Mutating a nanobody against methionine–tRNA ligase

The target is methionine–tRNA ligase, the enzyme that loads methionine onto its tRNA, and the sequence here may cover just one domain. The site is a patch of beta strands and adjoining loops. Every structure and binding effect below is a computer prediction, with nothing measured.

Target: MMDNITFEDFQKMDLRVAEIISCEDVEGADKLYKLTIDVGEVRTIVAGIKQFYKKEALVGKKIVVVANLEPRKIRGIMSHGMLLAASNDSHTSVVLLTLDKDIASGSRIS

Starting nanobody: DVQLQASGGGSVQAGGSLRLSCVASQNISRFESMGWYRQVPGSQRERVALIYKDITRYAGSVEGRFTISRDNAKNSIYLQMNNLKPEDSAVYYCRAGNQKGYWGQGTQVTVSS

Structure prediction before any mutation:
Amino acid sequence: MMDNITFEDFQKMDLRVAEIISCEDVEGADKLYKLTIDVGEVRTIVAGIKQFYKKEALVGKKIVVVANLEPRKIRGIMSHGMLLAASNDSHTSVVLLTLDKDIASGSRIS
Amino acid sequence: DVQLQASGGGSVQAGGSLRLSCVASQNISRFESMGWYRQVPGSQRERVALIYKDITRYAGSVEGRFTISRDNAKNSIYLQMNNLKPEDSAVYYCRAGNQKGYWGQGTQVTVSS
């Protein structure tokens, strides 16, 4: 059970629409993709969705990203943000959040 | 560090064309991503065009009218702007690089009706 947060606390997250413009394997990591995303600017993120998505299903997909997460180095790659996904409790299904209708990459999500 | 010099702005009648140029101080082939942005006073900069390798993307308001290109041999990127409208009036900036990018100084575009 999680406590309530204020609206100001929610506003600390910079949630954005991003488009996946390329997807690469990560050497030595069988669960990771290196994604190049357009979030109004081009960035790299590393995501553990390889077991759930083929590259072809990802390129061109619009997703939801936390754009102001502190950068992290993952398998030698600097990751600048984090995509959002829904998963079941057993983690046998991971499903990306996407946009119901087309909207510009970099659009703010609130 | 990379310095970017944007030029080619000016005044033009609606329906006219301009070509913006951005010349880099270093070889632009080192950058995967380059773009053009514009800003109207009191607003945030908005991206107008992106080029990433051979992929291009445009703001919906300019799609079909603007074309971004790069010429690695001339160390330059361009924005061809056709069928200009008064709402295209802004300061235009070029940018090079992914998440930490380099910005050029702006060039003013003014479109009169």

Numbering runs sequentially along each chain rather than following an antibody scheme. In the starting model, the nanobody's S33 (CDR1), L50 and Y52 (CDR2) and N98 (CDR3) surround target V42, with Y52 also reaching I21 and T36. Binder R47, R57 and R95 form salt bridges with target D38, E19 and E41 respectively. Each variant is built on, and compared with, the working design, meaning the best so far.

Bearing R57K + R95L + N98L + Q99R, the nanobody is predicted to bind far less strongly. No reliable bound arrangement emerges. Leucine at 95 in CDR3 cannot keep the salt bridge to target E41, and arginine at 99 brings positive charge near target R43. Either could hurt, but the mutations cannot be separated, and the starting design stays.

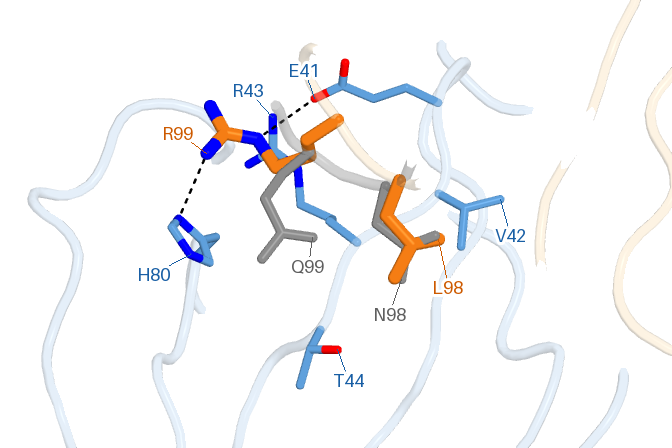
Q99R and N98L near target E41, V42, R43, T44 and H80, with old side chains gray, new ones orange and target residues blue. Here and below, any dashes link polar atoms that lie close in one sampled model; some don't hold up in repeat predictions, and the text doesn't count them.

In the Q99D variant, predicted recognition of the target improves. The glutamine lay against target R43 and hydrogen bonded to H80. Aspartate keeps the backbone-to-backbone hydrogen bond with V42, still touches H80, and adds a hydrogen bond to the T44 backbone, while binder R95 settles against target E41. A short, acidic side chain seems to suit this strand edge near R43. Q99D enters the working design.

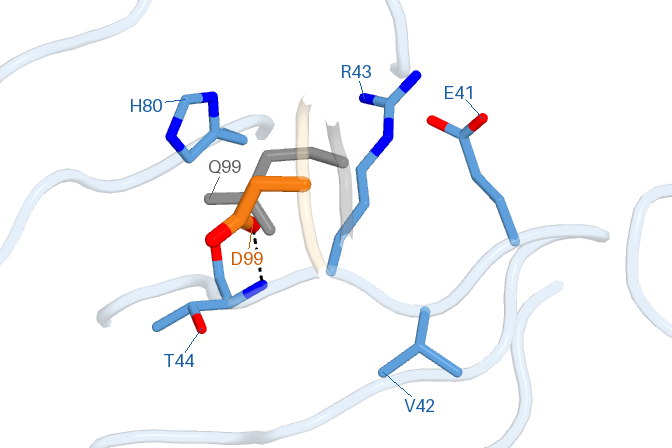
Q99D beside target V42, R43, T44 and H80.

The binder is next altered by Y52H, and its modelled grip loosens. Histidine still touches target I21 and T36 and hydrogen bonds to S22, but lacks tyrosine's contact with V42. The binder also shifts, and framework Y37 loses its hydrogen bond to the target G40 backbone. The smaller, more polar ring probably covers this largely nonpolar patch less well, so tyrosine stays.

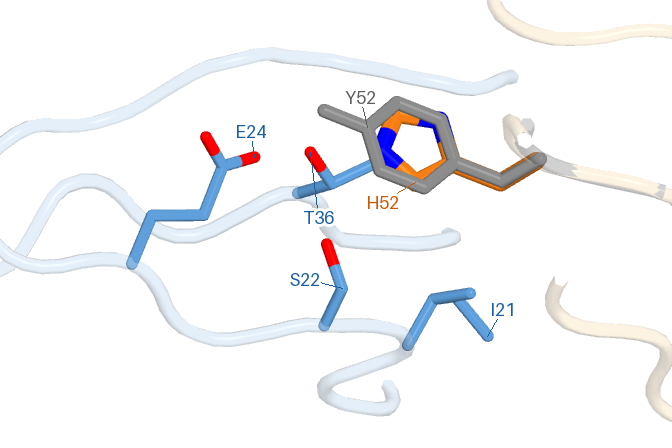
Y52H near target I21, S22, E24 and T36, with the old binder laid onto the new pose.

With Y52K, the nanobody is expected to bind far less strongly, and the model cannot place it with confidence. A flexible, charged chain is presumably a poor substitute for a flat ring lying on target I21, T36 and V42. The mutation is dropped.

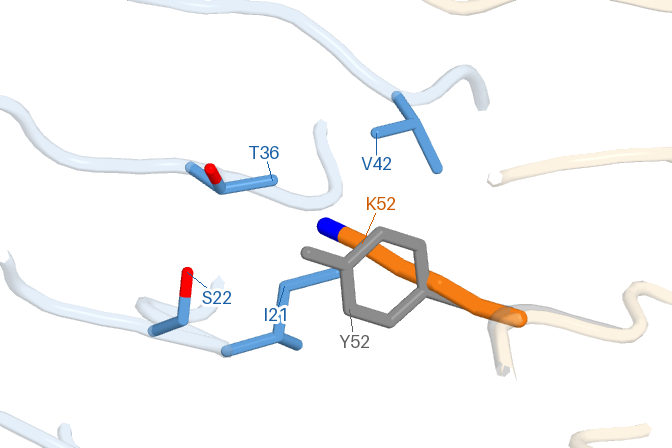
Y52K near target I21, S22, T36 and V42, with the variant laid onto the earlier pose.

In the N98P variant, computed recognition is far poorer. Proline touches target V42 just as asparagine did. Binder R95 loses its packing on E41, while Y52 gains hydrogen bonds to S22 and T36, so the contacts hardly explain so large a drop. Proline may constrain CDR3 right beside the backbone pairing at 99. N98 is retained.

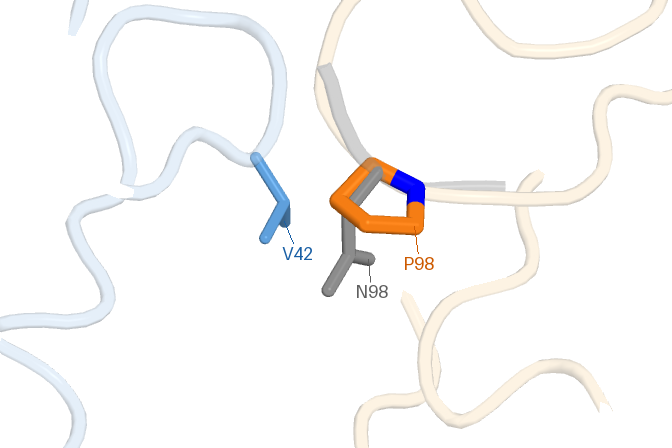
N98P beside target V42.

Altered by S33N + Y52I + R57Y + D99N, the binder has a much looser predicted grip, with no dependable pose. The set removes the ring at 52, the salt bridge from 57 to target E19 and the charge at 99, and enlarges a residue facing V42. Any of these could contribute, and none is kept.

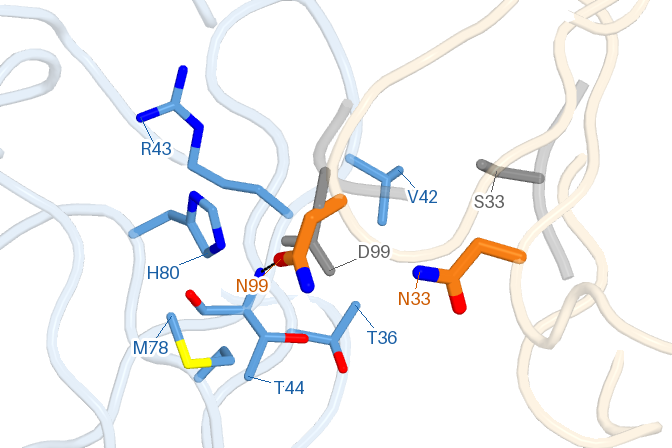
D99N and S33N near target T36, V42, R43, T44 and H80.

Carrying S29R + E32L + D99Q, the nanobody is predicted to bind far more weakly and has no convincing position on the target. Neither CDR1 residue had a steady target contact. D99Q undoes the earlier gain, but the starting design docked with glutamine there, so the CDR1 mutations may share the blame, perhaps through loop shape. The working design stands.

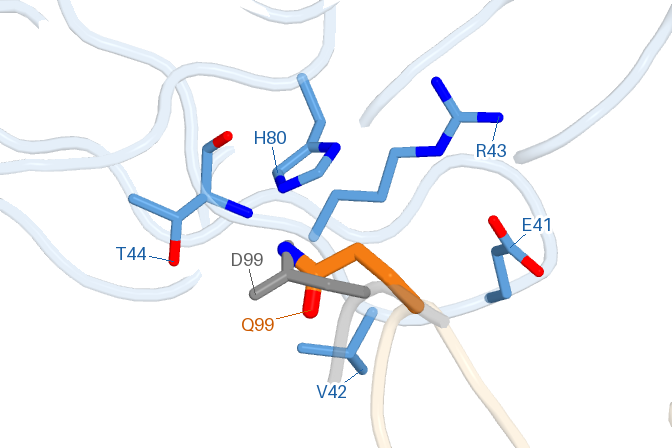
D99Q near target E41, V42, R43, T44 and H80.

In the S33P + N98E + D99Q + K100G variant, modelled recognition is poorer. P33 stays on target V42, E98 extends to R43 and hydrogen bonds to T44, binder I55 meets I21, and position 100 remains out of contact. Q99 regains its hydrogen bond to H80 but gives up the one to the T44 backbone. Binder R47, Y52 and R95 also lose packing on G40, V42 and E41 respectively. The losses apparently outweigh the gains, and the set is discarded.

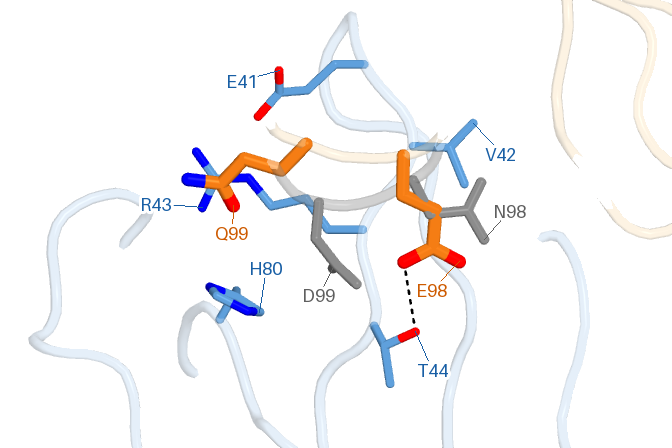
D99Q and N98E near target E41, V42, R43, T44 and H80.

The binder is altered by R57K in CDR2, and its predicted grip tightens. Arginine paired with target E19, whereas lysine bridges both E19 and D38, and binder Y52 gains a hydrogen bond to S22. The compact ammonium group may fit between the carboxylates better than a broad guanidinium. R57K is carried forward, a reminder that a losing set like the first variant can hide a useful mutation.

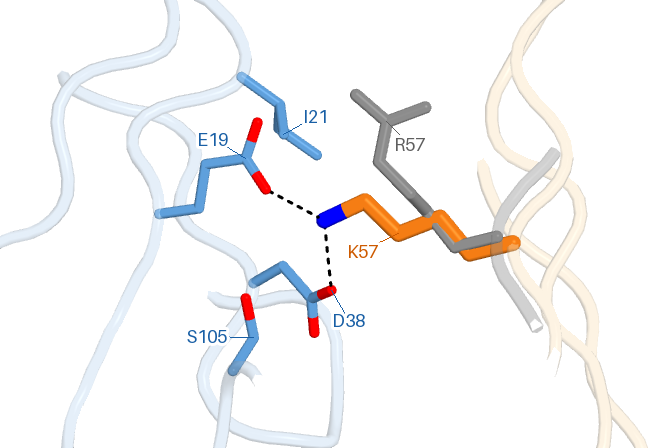
R57K near target E19, I21, D38 and S105.

Bearing D99S, the nanobody is computed to bind less strongly. Serine keeps the hydrogen bonds to the target V42 and T44 backbones and the contact with H80, so the contacts do not explain the loss. Aspartate's negative charge near target R43 may be what counts. D99 stays.

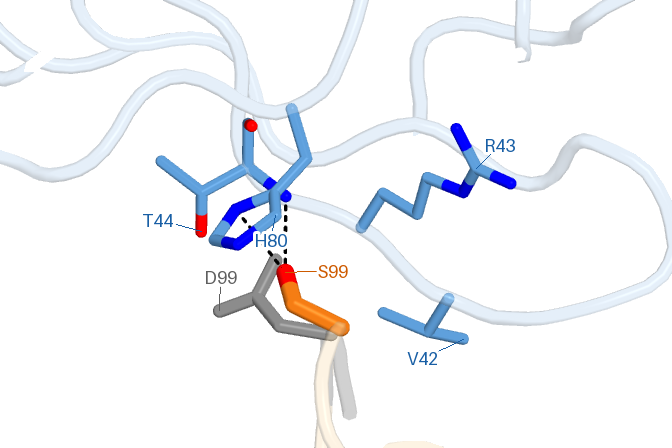
D99S beside target V42, R43, T44 and H80.

In the S33M + Y52E + N98Y variant, predicted recognition is far poorer, and no trustworthy complex forms. All three positions bordered target V42. Larger residues at 33 and 98 could crowd it, while glutamate at 52 replaces the ring with a charge. These mutations are left behind.

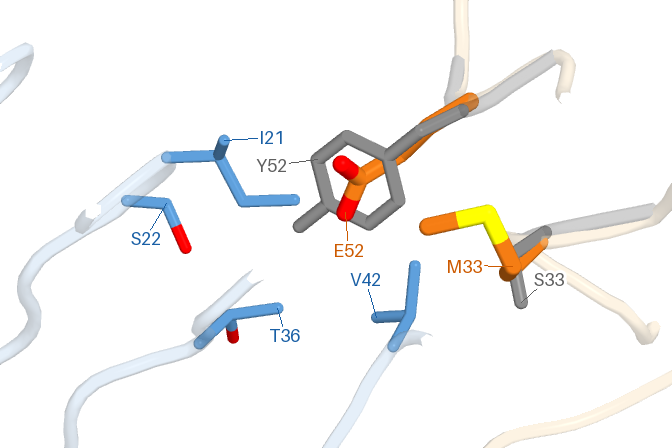
Y52E and S33M near target I21, S22, T36 and V42, with the variant laid onto the earlier pose.

With the change to Y52N + K57E + N98F, the expected grip loosens greatly and the placement becomes uncertain. Glutamate at 57 would face target E19 and D38, turning attraction into repulsion, though the lost ring at 52 and the bulk at 98 could also matter. The working design is unchanged.

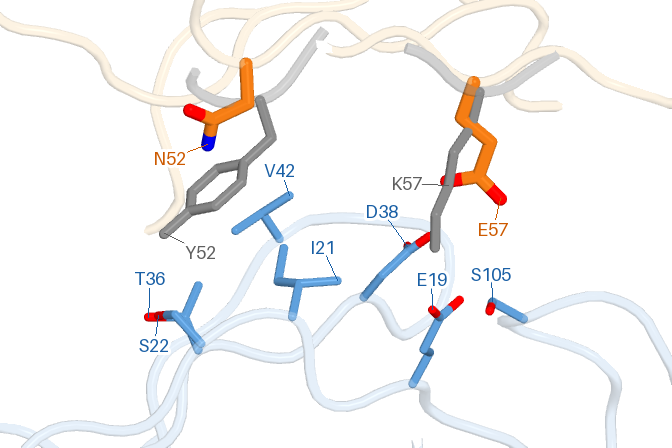
Y52N and K57E near target E19, I21, S22, T36, D38 and V42, with the variant laid onto the earlier pose.

Bearing Y52F + K53R + K100G, the nanobody is predicted to bind more strongly. Phenylalanine keeps the packing on target I21, T36 and V42, and rests against S22 where tyrosine made a hydrogen bond. K53 in CDR2 had no steady contact, but arginine hydrogen bonds to S22 and forms a salt bridge with E24. G100 stays clear of the target. The new charge pair is a plausible source of the gain, though no variant isolates it. All three join the working design.

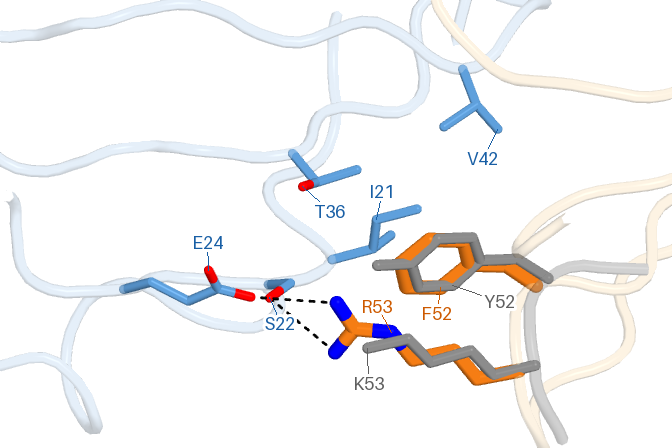
Y52F and K53R near target I21, S22, E24, T36 and V42.

In the S33A + M34A + I55L + N98A variant, computed recognition improves. The alanines at 33 and 98 still touch target V42, L55 in CDR2 reaches I21 where isoleucine had no steady contact, and position 34 makes no steady contact before or after. Binder F52 comes off V42, and R53 loses its hydrogen bond to S22. Small nonpolar groups around the valine and extra cover on I21 may more than compensate, but the credit belongs to the set, which is adopted whole.

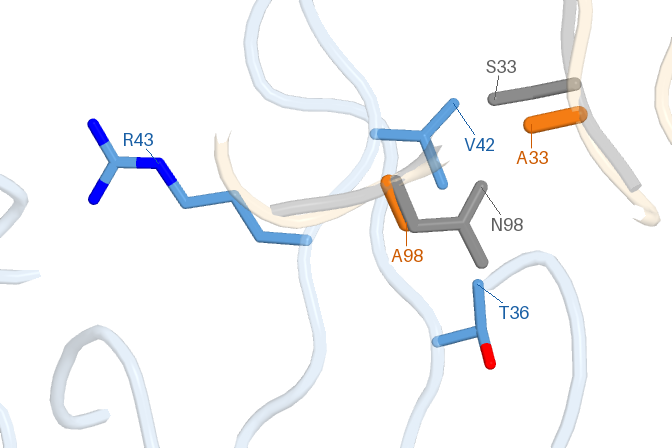
N98A and S33A near target T36, V42 and R43.

The binder is altered by L50Q + F52Y + L55M + K57H, and its modelled grip is much looser, with no reliable docking. Glutamine puts a polar group against target V42, and mostly neutral histidine is unlikely to replace lysine's links to E19, D38 and now S105. These are likelier culprits than tyrosine, which earlier working designs carried, or the mild swap at 55. Nothing is retained.

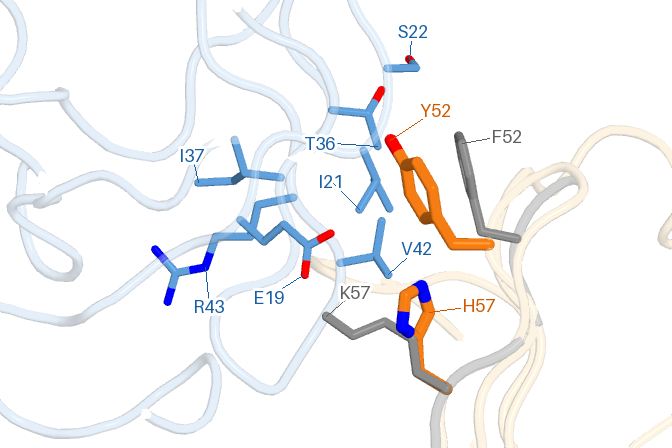
F52Y and K57H near target E19, I21, S22, T36 and V42, with the variant laid onto the earlier pose.

Carrying L50I + F52Y + R53D + D99S, the nanobody is expected to bind far less strongly, again without a credible pose. R53D sets an acid opposite target E24, D99S repeats a mutation that lost ground alone, and L50I reshapes a contact with V42. Their shares are unknown, and the set is dropped.

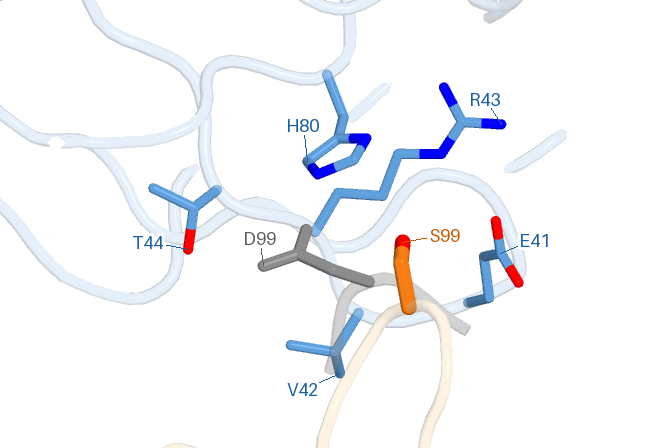
D99S near target E41, V42, R43, T44 and H80.

The best design overall therefore carries S33A + M34A + Y52F + K53R + I55L + R57K + N98A + D99 from Q99D + K100G. It is predicted to bind far better than the start, with a confidently modelled interface.

Final nanobody: DVQLQASGGGSVQAGGSLRLSCVASQNISRFEAAGWYRQVPGSQRERVALIFRDLTKYAGSVEGRFTISRDNAKNSIYLQMNNLKPEDSAVYYCRAGADGGYWGQGTQVTVSS

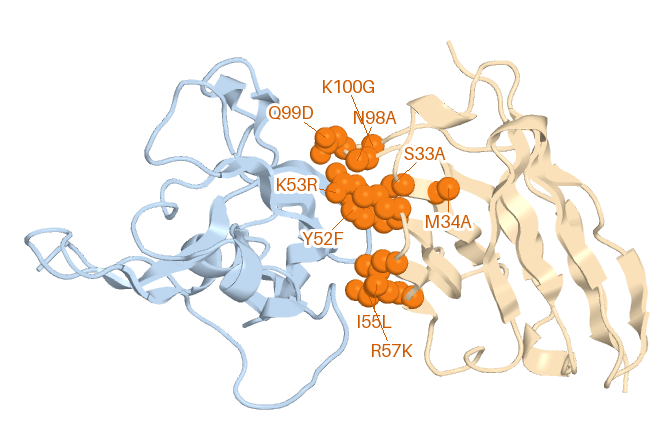
The final complex, with the target pale blue, the binder pale orange and side chains that differ from the start as orange spheres.

For this target, the predictions favor a nonpolar center ringed by matching charges. Target V42 is covered by binder L50 and small residues at 33 and 98, while the I21 and T36 patch takes a phenylalanine or tyrosine ring at 52, with L55 alongside. The target's acids favor basic partners: R47 for D38, R53 for E24, R95 for E41, and lysine over arginine at 57 for E19 and D38. Binder Y37 bonds to the G40 backbone, and position 99 pairs with the V42 strand, where aspartate beats glutamine and serine.

Single mutations argue against histidine or lysine at 52 and proline at 98. Bulky residues at 33 or 98 and acids at 53 or 57 also look worth avoiding, though that evidence comes only from combined mutations.